# A nanobody interface with aminopeptidase N from Pontibacterium

The target is aminopeptidase N from Pontibacterium, possibly a single domain of it: MNATTCPTPSPLNDEAFISAFEDLSLSPELFDHKGHMRICWLYLNRYSLDIALQRTCDGIQSYATSLGATDKFDYPLTAAFVRIMSQRVDADTTANWATFLDQNKDLVDDAKGVIRQYDATLVK

The starting nanobody, numbered sequentially along the chain like the target, is: DVQLVESGGGLVQPGGSLRLSCAASESIFGLFFMAWYRQGPGEQRELVAVISPSGGTAYADSVKGRFTISRDNAKNMVYLLMSNLRPEDTAVYYCNRLNGGPWGQGTQVTVSS

Modelled complex:
């Protein structure tokens, strides 16, 4: 077994991250939960909610398809996540990814809990 | 405002090839992930292939290595080149924006010996 040190993947700048995502070539190591948050955050800072929602959901579905994991994509859950993220982006004036993560640890640590709370406030 | 018209289907022997075409209106095409879906007899519609606005592609496992999706943004066209066709590829094929609607009439592909 080759014991090459496995360095933390180099951070991609914003444009490179988007490009790799849209080429459907982004490394799975870079597309963990925080990677999903990052593409959503990038699109929300570049497009209206309607466009960002479509590109995030369609992009994540396409990425899952490229990995043979189409059964793991959940459109309603993803769309709710984008809408929640939009509210957080609208409240944040910094447009800085590291700061955004630090200020939204609930989304980092328990996104499903946050989504449940969001959905429960809409249901009567 | 947007019409999606599929064409290029037909009857083909196993191992054969077909090229499907999808024409879309100019106003919508370049912004979206575009996809081919198919629906076999008694089956639900399933995703076959997707192409990103910038040309990245992904495929269902059942067609990977045999089908190629492409797009020509200048002509508002999406294509599906199907090679090494099998009887299980028999279906009506539809083009759409990924997760979009409404659906067109589709184009029938029949693979039979």
């Amino acid at each position: 077994m080759n014991a090459t040190t496995c360095p933390t993947p180099s951070p991609l700048n914003d444009e490179a991250f988007i490009s790799a995502f849209e080429d459907l070539s982004l490394s799975p190591e870079l597309f963990d939960h925080k990677g999903h948050m990052r593409i959503c955050w990038l699109y929300l800072n570049r497009y209206s909610l309607d466009i960002a929602l479509q590109r995030t959901c369609d992009g994540i579905q396409s990425y899952a398809t490229s990995l043979g994991a189409t059964d793991k994509f959940d459109y309603p859950l993803t769309a709710a996540f984008v809408r929640i993220m939009s509210q957080r982006v609208d409240a944040d004036t910094t447009a800085n990814w590291a700061t955004f993560l630090d200020q939204n640890k609930d989304l980092v640590d328990d996104a499903k809990g946050v989504i449940r709370q969001y959905d429960a406030t809409l249901v009567k | 405002d947007v019409q999606l018209v599929e064409s290029g289907g037909g009857l083909v022997q196993p191992g054969g090839s077909l090229r499907l075409s999808c024409a879309a209106s100019e106003s919508i095409f370049g912004l979206f992930f575009m996809a081919w879906y198919r629906q076999g007899p008694g089956e639900q519609r399933e995703l076959v292939a997707v192409i990103s606005p910038s040309g990245g592609t992904a495929y269902a496992d059942s067609v990977k290595g045999r089908f190629t999706i492409s797009r020509d943004n200048a002509k508002n066209m999406v294509y599906l080149l199907m090679s090494n066709l099998r009887p299980e590829d028999t279906a009506v094929y539809y083009c759409n924006r990924l997760n979009g609607g409404p659906w067109g009439q589709g184009t029938q592909v029949t693979v039979s010996s």

All structures here are predicted, and every change in binding is a model's assessment of those structures rather than a measurement.

## CDR1 and the adjoining edge of CDR2

The first variant carries p.Phe33Tyr in CDR1, and its predicted binding is reduced. Both rings lie against the target's Asp58, Gly59 and Ser62, but the variant loses the hydrogen bond from nanobody Arg97 to target Gln54. The added hydroxyl may be awkward to accommodate against this helix. The starting design remains the template, the best design so far, on which the next variant is built.

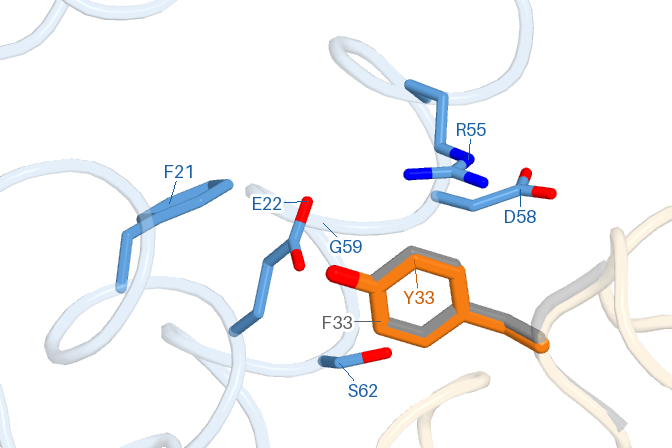
The site of p.Phe33Tyr, with the old side chain in gray, the new one in orange and target residues, including Asp58, Gly59 and Ser62, in blue. In every panel, a dashed line is a polar contact in that particular model; the text goes by what most predictions agree on, which may be fewer bonds.

With p.Gly30Ser, also in CDR1, computed binding goes up. Glycine has no consistent contact with the target, and serine only grazes the target's Arg55. So slight a contact explains little, although replacing a flexible glycine could steady the loop. Ser30 enters the template.

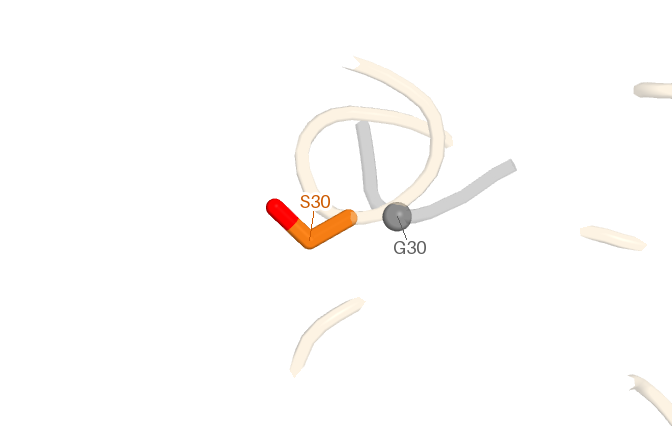
The site of p.Gly30Ser, with no target residue near enough to be drawn.

The substitution p.Phe32Leu is predicted to be harmful. The CDR1 phenylalanine rests against target Gln54, whereas leucine hardly reaches it. Hydrophobicity alone appears insufficient here, perhaps because a flat ring covers more of the glutamine than a branched side chain can. Phe32 is kept.

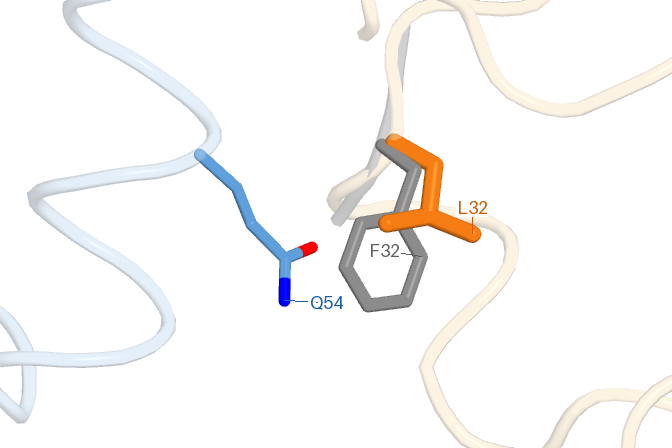
The substitution p.Phe32Leu beside target Gln54.

When p.Ile28Asp, p.Met34Arg and p.Ser54Thr are introduced together, the modelled interaction gets stronger. Nanobody positions 28 and 34, in CDR1, have no stable target contact before or after. In CDR2, Ser54 only skims the target's Glu22 and Asp23, while Thr54 forms a hydrogen bond to Glu22. That bond is a plausible contributor, but the variant cannot apportion the gain among its substitutions. All three are carried forward.

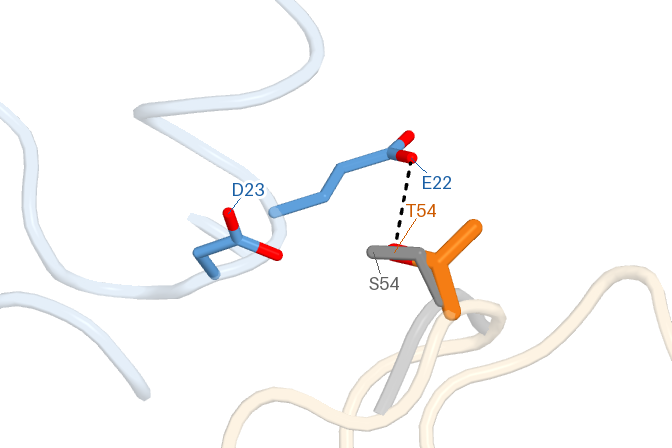
The substitution p.Ser54Thr near target Glu22 and Asp23.

Predicted binding is much weaker after p.Phe33Asn. Phenylalanine covers the target's Asp58, Gly59 and Ser62, but with asparagine the model cannot place the nanobody reliably. A glycine leaves an open patch on a helix surface, and a small polar amide is probably a poor replacement for the ring that fills it. The template is unchanged.

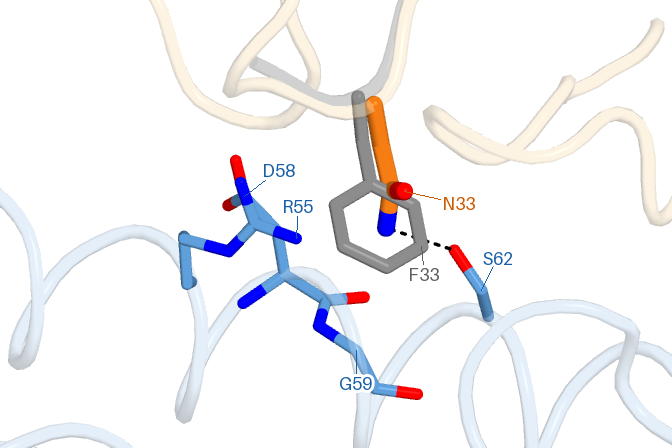
The site of p.Phe33Asn with target Arg55, Asp58, Gly59 and Ser62.

## CDR3 and the neighbouring loops along the target helix

In CDR3, p.Leu98Arg makes computed binding go down. Arginine preserves leucine's packing against target Asp58 and Gln61 and adds a hydrogen bond to target Thr65, so the contacts alone do not account for the decline. One possibility is that confining a long, charged side chain costs more than the new bond returns. Leu98 stays.

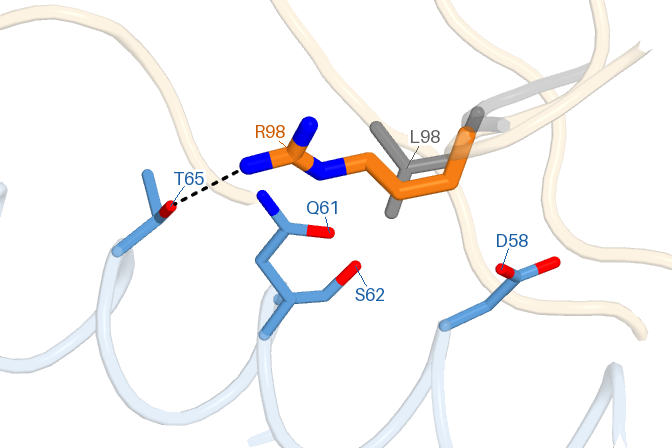
The substitution p.Leu98Arg among target Asp58, Gln61, Ser62 and Thr65.

The combination of p.Leu31Asn, p.Phe32Arg and p.Gly56Pro sharply reduces predicted binding. In the template, the backbone of Leu31 hydrogen-bonds to target Arg55, Phe32 lies on target Gln54, and Gly56 in CDR2 brushes target residues Glu22 to Leu24. The variant has no dependable binding geometry. Two hydrophobic CDR1 side chains become polar while proline restricts the CDR2 backbone, and any of these could be responsible. None is retained.

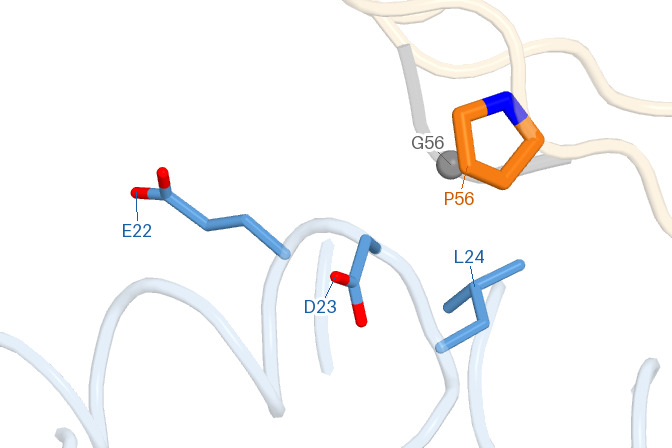
The site of p.Gly56Pro beside target Glu22, Asp23 and Leu24.

Another variant joins p.Phe32Tyr, p.Pro53Gln and p.Ala58Leu, and the modelled interaction gets much weaker. The original residues meet the target at Gln54 (Phe32), Arg55 (Pro53), and Thr65 and Ser66 (Ala58). How their replacements sit is unknown, since the predicted arrangement is uncertain. Loss of proline's rigidity or crowding at the alanine site could matter, as could the new hydroxyl, but their effects cannot be separated. The template keeps its own residues.

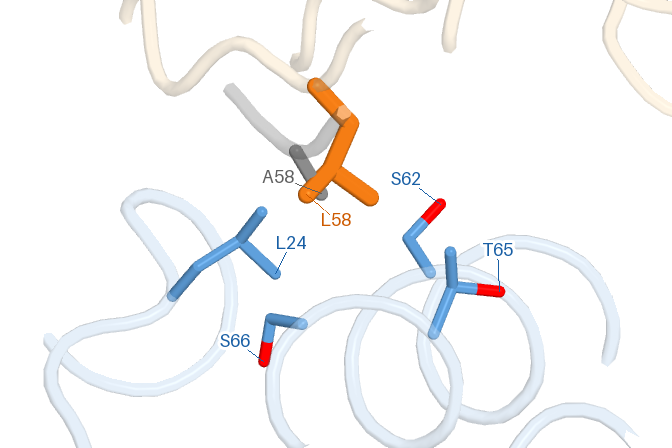
The site of p.Ala58Leu with target Leu24, Ser62, Thr65 and Ser66.

The single substitution p.Leu98Asp is predicted to be very harmful. Aspartate gives up leucine's contacts with target Asp58 and Gln61 and lies against target Gln54 instead. Nanobody Phe32 gains packing on target Ile51, and nanobody Asn99 gains a backbone hydrogen bond to target Asp58, but these evidently do not compensate. Repulsion between the two aspartates is a likely factor. Taken with the arginine variant, this suggests that the position suits a nonpolar side chain better than either charge, and leucine remains.

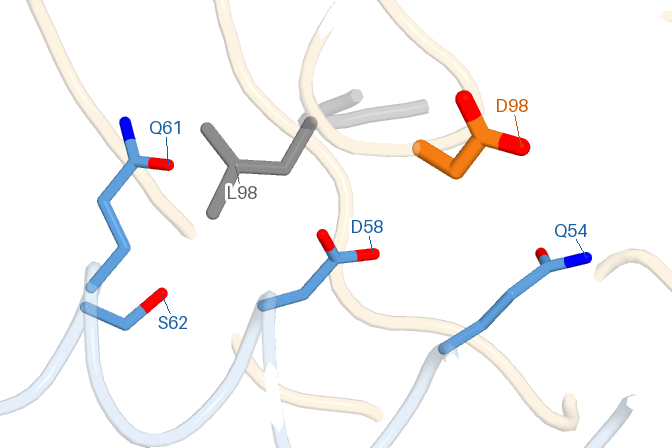
The substitution p.Leu98Asp with target Gln54, Asp58, Gln61 and Ser62.

## CDR2 between Glu22 and Ser66 of the target

With p.Thr54Tyr, predicted binding is greatly reduced. Threonine's hydrogen bond to target Glu22 gives way to simple packing against the same residue. Tyrosine also has a hydroxyl, but holds it much farther from the backbone, probably out of position for that bond. Thr54 is retained.

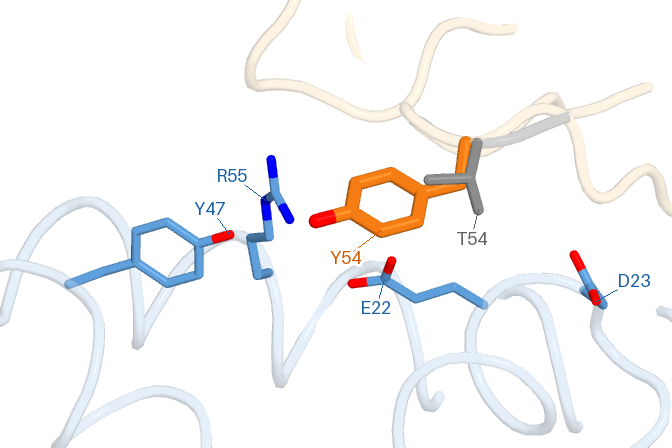
The substitution p.Thr54Tyr near target Glu22, Asp23, Tyr47 and Arg55.

Computed binding goes down steeply with p.Ser52Ile. Serine both touches target Glu22 and hydrogen-bonds to its backbone. Isoleucine packs against Glu22 and also reaches target Leu24, but its side chain cannot form a hydrogen bond. Covering a polar backbone group without supplying a partner may outweigh the extra hydrophobic contact, and the template keeps Ser52.

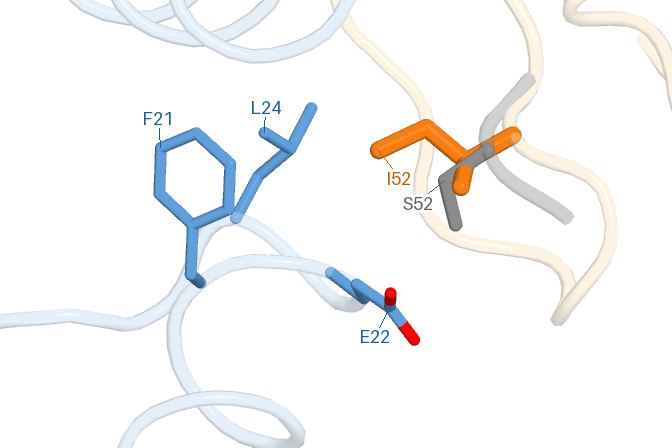
The substitution p.Ser52Ile against target Phe21, Glu22 and Leu24.

At the end of CDR2, p.Ala58Tyr leaves the modelled interaction far weaker. Tyrosine touches target Thr65 and Ser66 just as alanine does, but nanobody Val50 loses its contact with target Ser62. The large ring may prop the two surfaces apart where a methyl group lets them close. Ala58 stays in place.

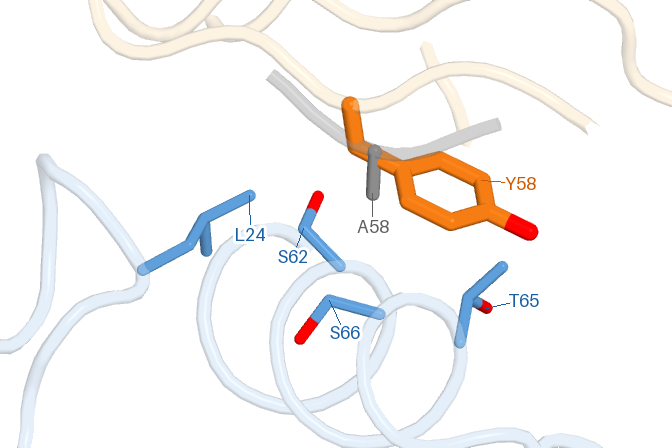
The substitution p.Ala58Tyr with target Leu24, Ser62, Thr65 and Ser66.

## CDR1 and CDR2 around the target's Gln54 and Arg55

For p.Phe32Asn, predicted binding is weaker. Asparagine replaces the ring's packing on target Gln54 with a hydrogen bond, and nanobody Pro53 loses contact with target Arg55. As with leucine, the inference is that the broad surface of phenylalanine is hard to replace, even with a specific polar interaction. The substitution is not adopted.

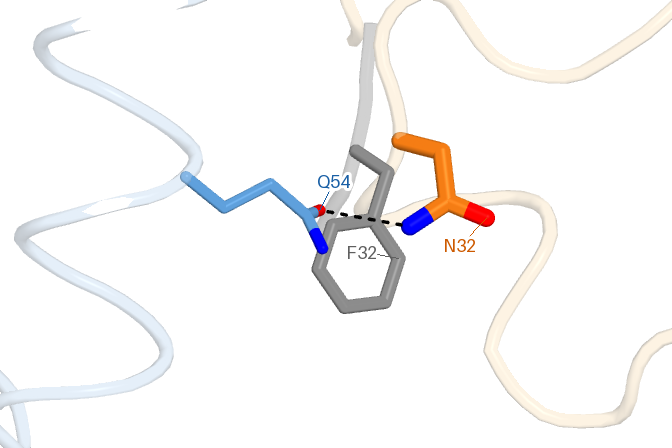
The substitution p.Phe32Asn beside target Gln54.

The neighbouring substitution p.Leu31Ser is predicted to be harmful. The backbone hydrogen bond to target Arg55 disappears, leaving only a glancing contact. Serine has the same backbone groups as leucine, so the effect is presumably indirect, with the larger side chain helping to hold CDR1 in position. Leu31 is kept.

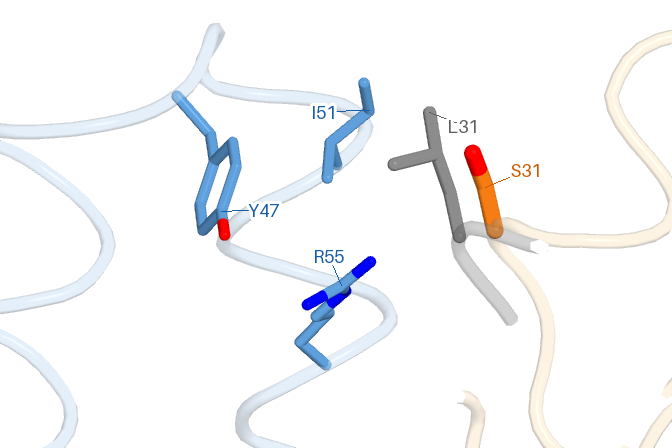
The substitution p.Leu31Ser near target Tyr47, Ile51 and Arg55.

Together, p.Phe33His, p.Ser52Asn and p.Gly56Leu make computed binding go down substantially. No trustworthy complex emerges to compare with the template, in which Phe33 lies on the target helix, Ser52 bonds to the backbone of target Glu22, and Gly56 skirts target Glu22 to Leu24. Earlier single variants show that nanobody positions 33 and 52 are sensitive, but the blame here cannot be assigned. All three substitutions are dropped.

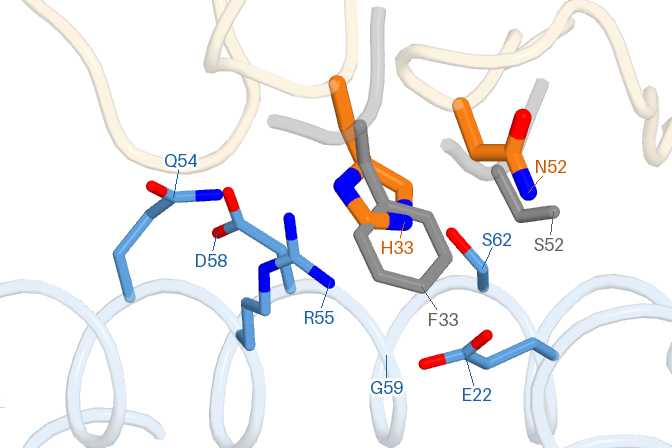
The sites of p.Phe33His and p.Ser52Asn with target Glu22, Gln54, Arg55, Asp58, Gly59 and Ser62.

## CDR3 and CDR1 around the target's Asp58

With p.Arg97His in CDR3, predicted binding is improved. Arginine's hydrogen bond to target Gln54 is replaced by histidine packing against that residue. New contacts appear elsewhere: nanobody Phe32 meets target Ile51, framework Leu47 meets target Thr65, and nanobody Leu98 meets target Ser62. The more compact side chain may allow the nanobody to settle closer along the helix. His97 joins the template.

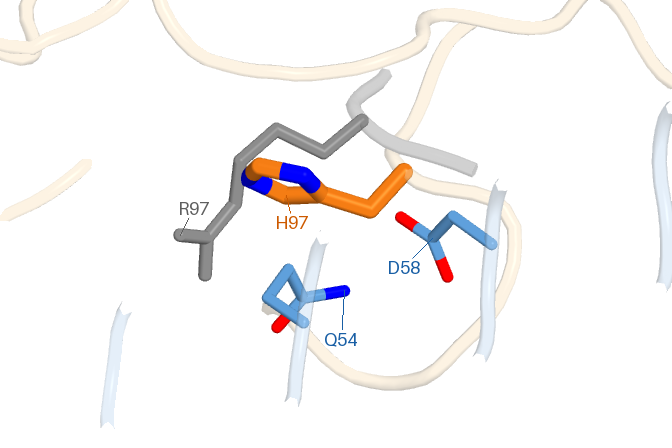
The substitution p.Arg97His with target Gln54 and Asp58.

On this template p.Phe33Tyr is tested again, and the modelled interaction gets much weaker. Phenylalanine now touches target Arg55 as well as Asp58, Gly59 and Ser62, while tyrosine keeps only the latter three. Nanobody Asn99 also loses its backbone hydrogen bonds to target Gln54 and Asp58 and its packing on target Phe73. In both backgrounds, then, the hydroxyl appears to disturb CDR3 contacts beyond its own site. Phe33 remains.

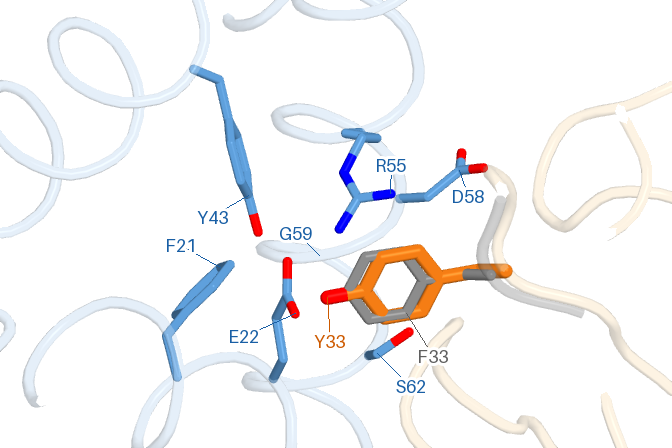
The substitution p.Phe33Tyr in the His97 template, with target residues including Arg55, Asp58, Gly59 and Ser62.

A variant combining p.Leu31Ile, p.Phe33Leu and p.Leu98Asp has far weaker predicted binding. The template's Leu31 engages target Ile51 and Arg55, its Phe33 spans target Arg55 to Ser62, and its Leu98 lies on target Asp58, Gln61 and Ser62. After substitution the model finds no convincing placement. Aspartate at nanobody position 98 is already unfavorable alone on an earlier template, but the other two changes may contribute. The template stands.

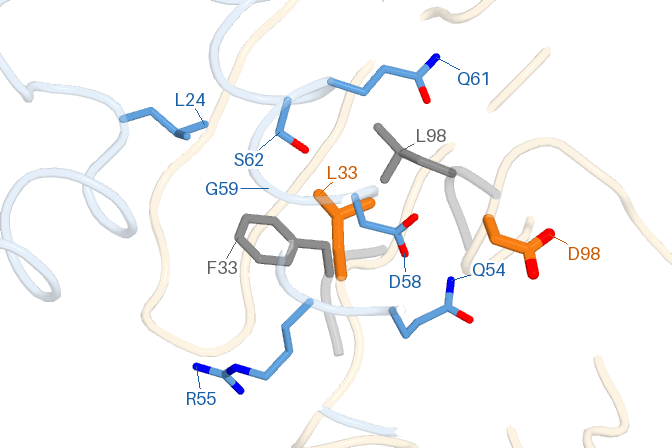
The substitutions p.Phe33Leu and p.Leu98Asp, laid onto the earlier design's pose, with target residues including Arg55, Asp58, Gly59, Gln61 and Ser62.

## The interface as a whole

The best design carries p.Ile28Asp, p.Gly30Ser, p.Met34Arg, p.Ser54Thr and p.Arg97His. Its predicted binding is much stronger than that of the starting nanobody, and its interface is modelled with confidence.

Its sequence is: DVQLVESGGGLVQPGGSLRLSCAASESDFSLFFRAWYRQGPGEQRELVAVISPTGGTAYADSVKGRFTISRDNAKNMVYLLMSNLRPEDTAVYYCNHLNGGPWGQGTQVTVSS

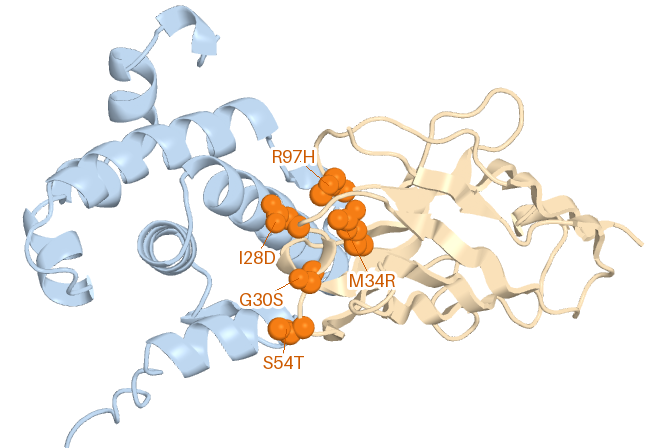
The final complex, with the target in pale blue, the nanobody in pale orange and side chains that differ from the start as orange spheres.

The predictions favor a binder that fits closely along the target's helical stretch from Ile51 to Ser66. Nanobody Phe33 is preferred over Gly59 and its neighbours, with Leu31 and Phe32 covering the target's Ile51 and Gln54 and the Leu31 backbone bonding to Arg55. In CDR3, the model prefers histidine to arginine at position 97 and nonpolar leucine at position 98. Asn99, never varied, hydrogen-bonds to the target's Gln54, Asp58 and Gln61 and rests on its Phe73 and Tyr75.

In CDR2, small side chains are favored: Ser52 to bond with the backbone of target Glu22, and Ala58 to sit against target Thr65 and Ser66. Threonine is preferred to tyrosine at nanobody position 54, although its hydrogen bond to Glu22 is not among the final interface's main contacts. The predictions argue against added bulk at these CDR2 sites, a charge at nanobody position 98, and even a conservative replacement of Phe33. They also caution against trading away well-fitted nonpolar side chains for new hydrogen bonds, which at nanobody positions 32 and 98 accompany weaker computed binding.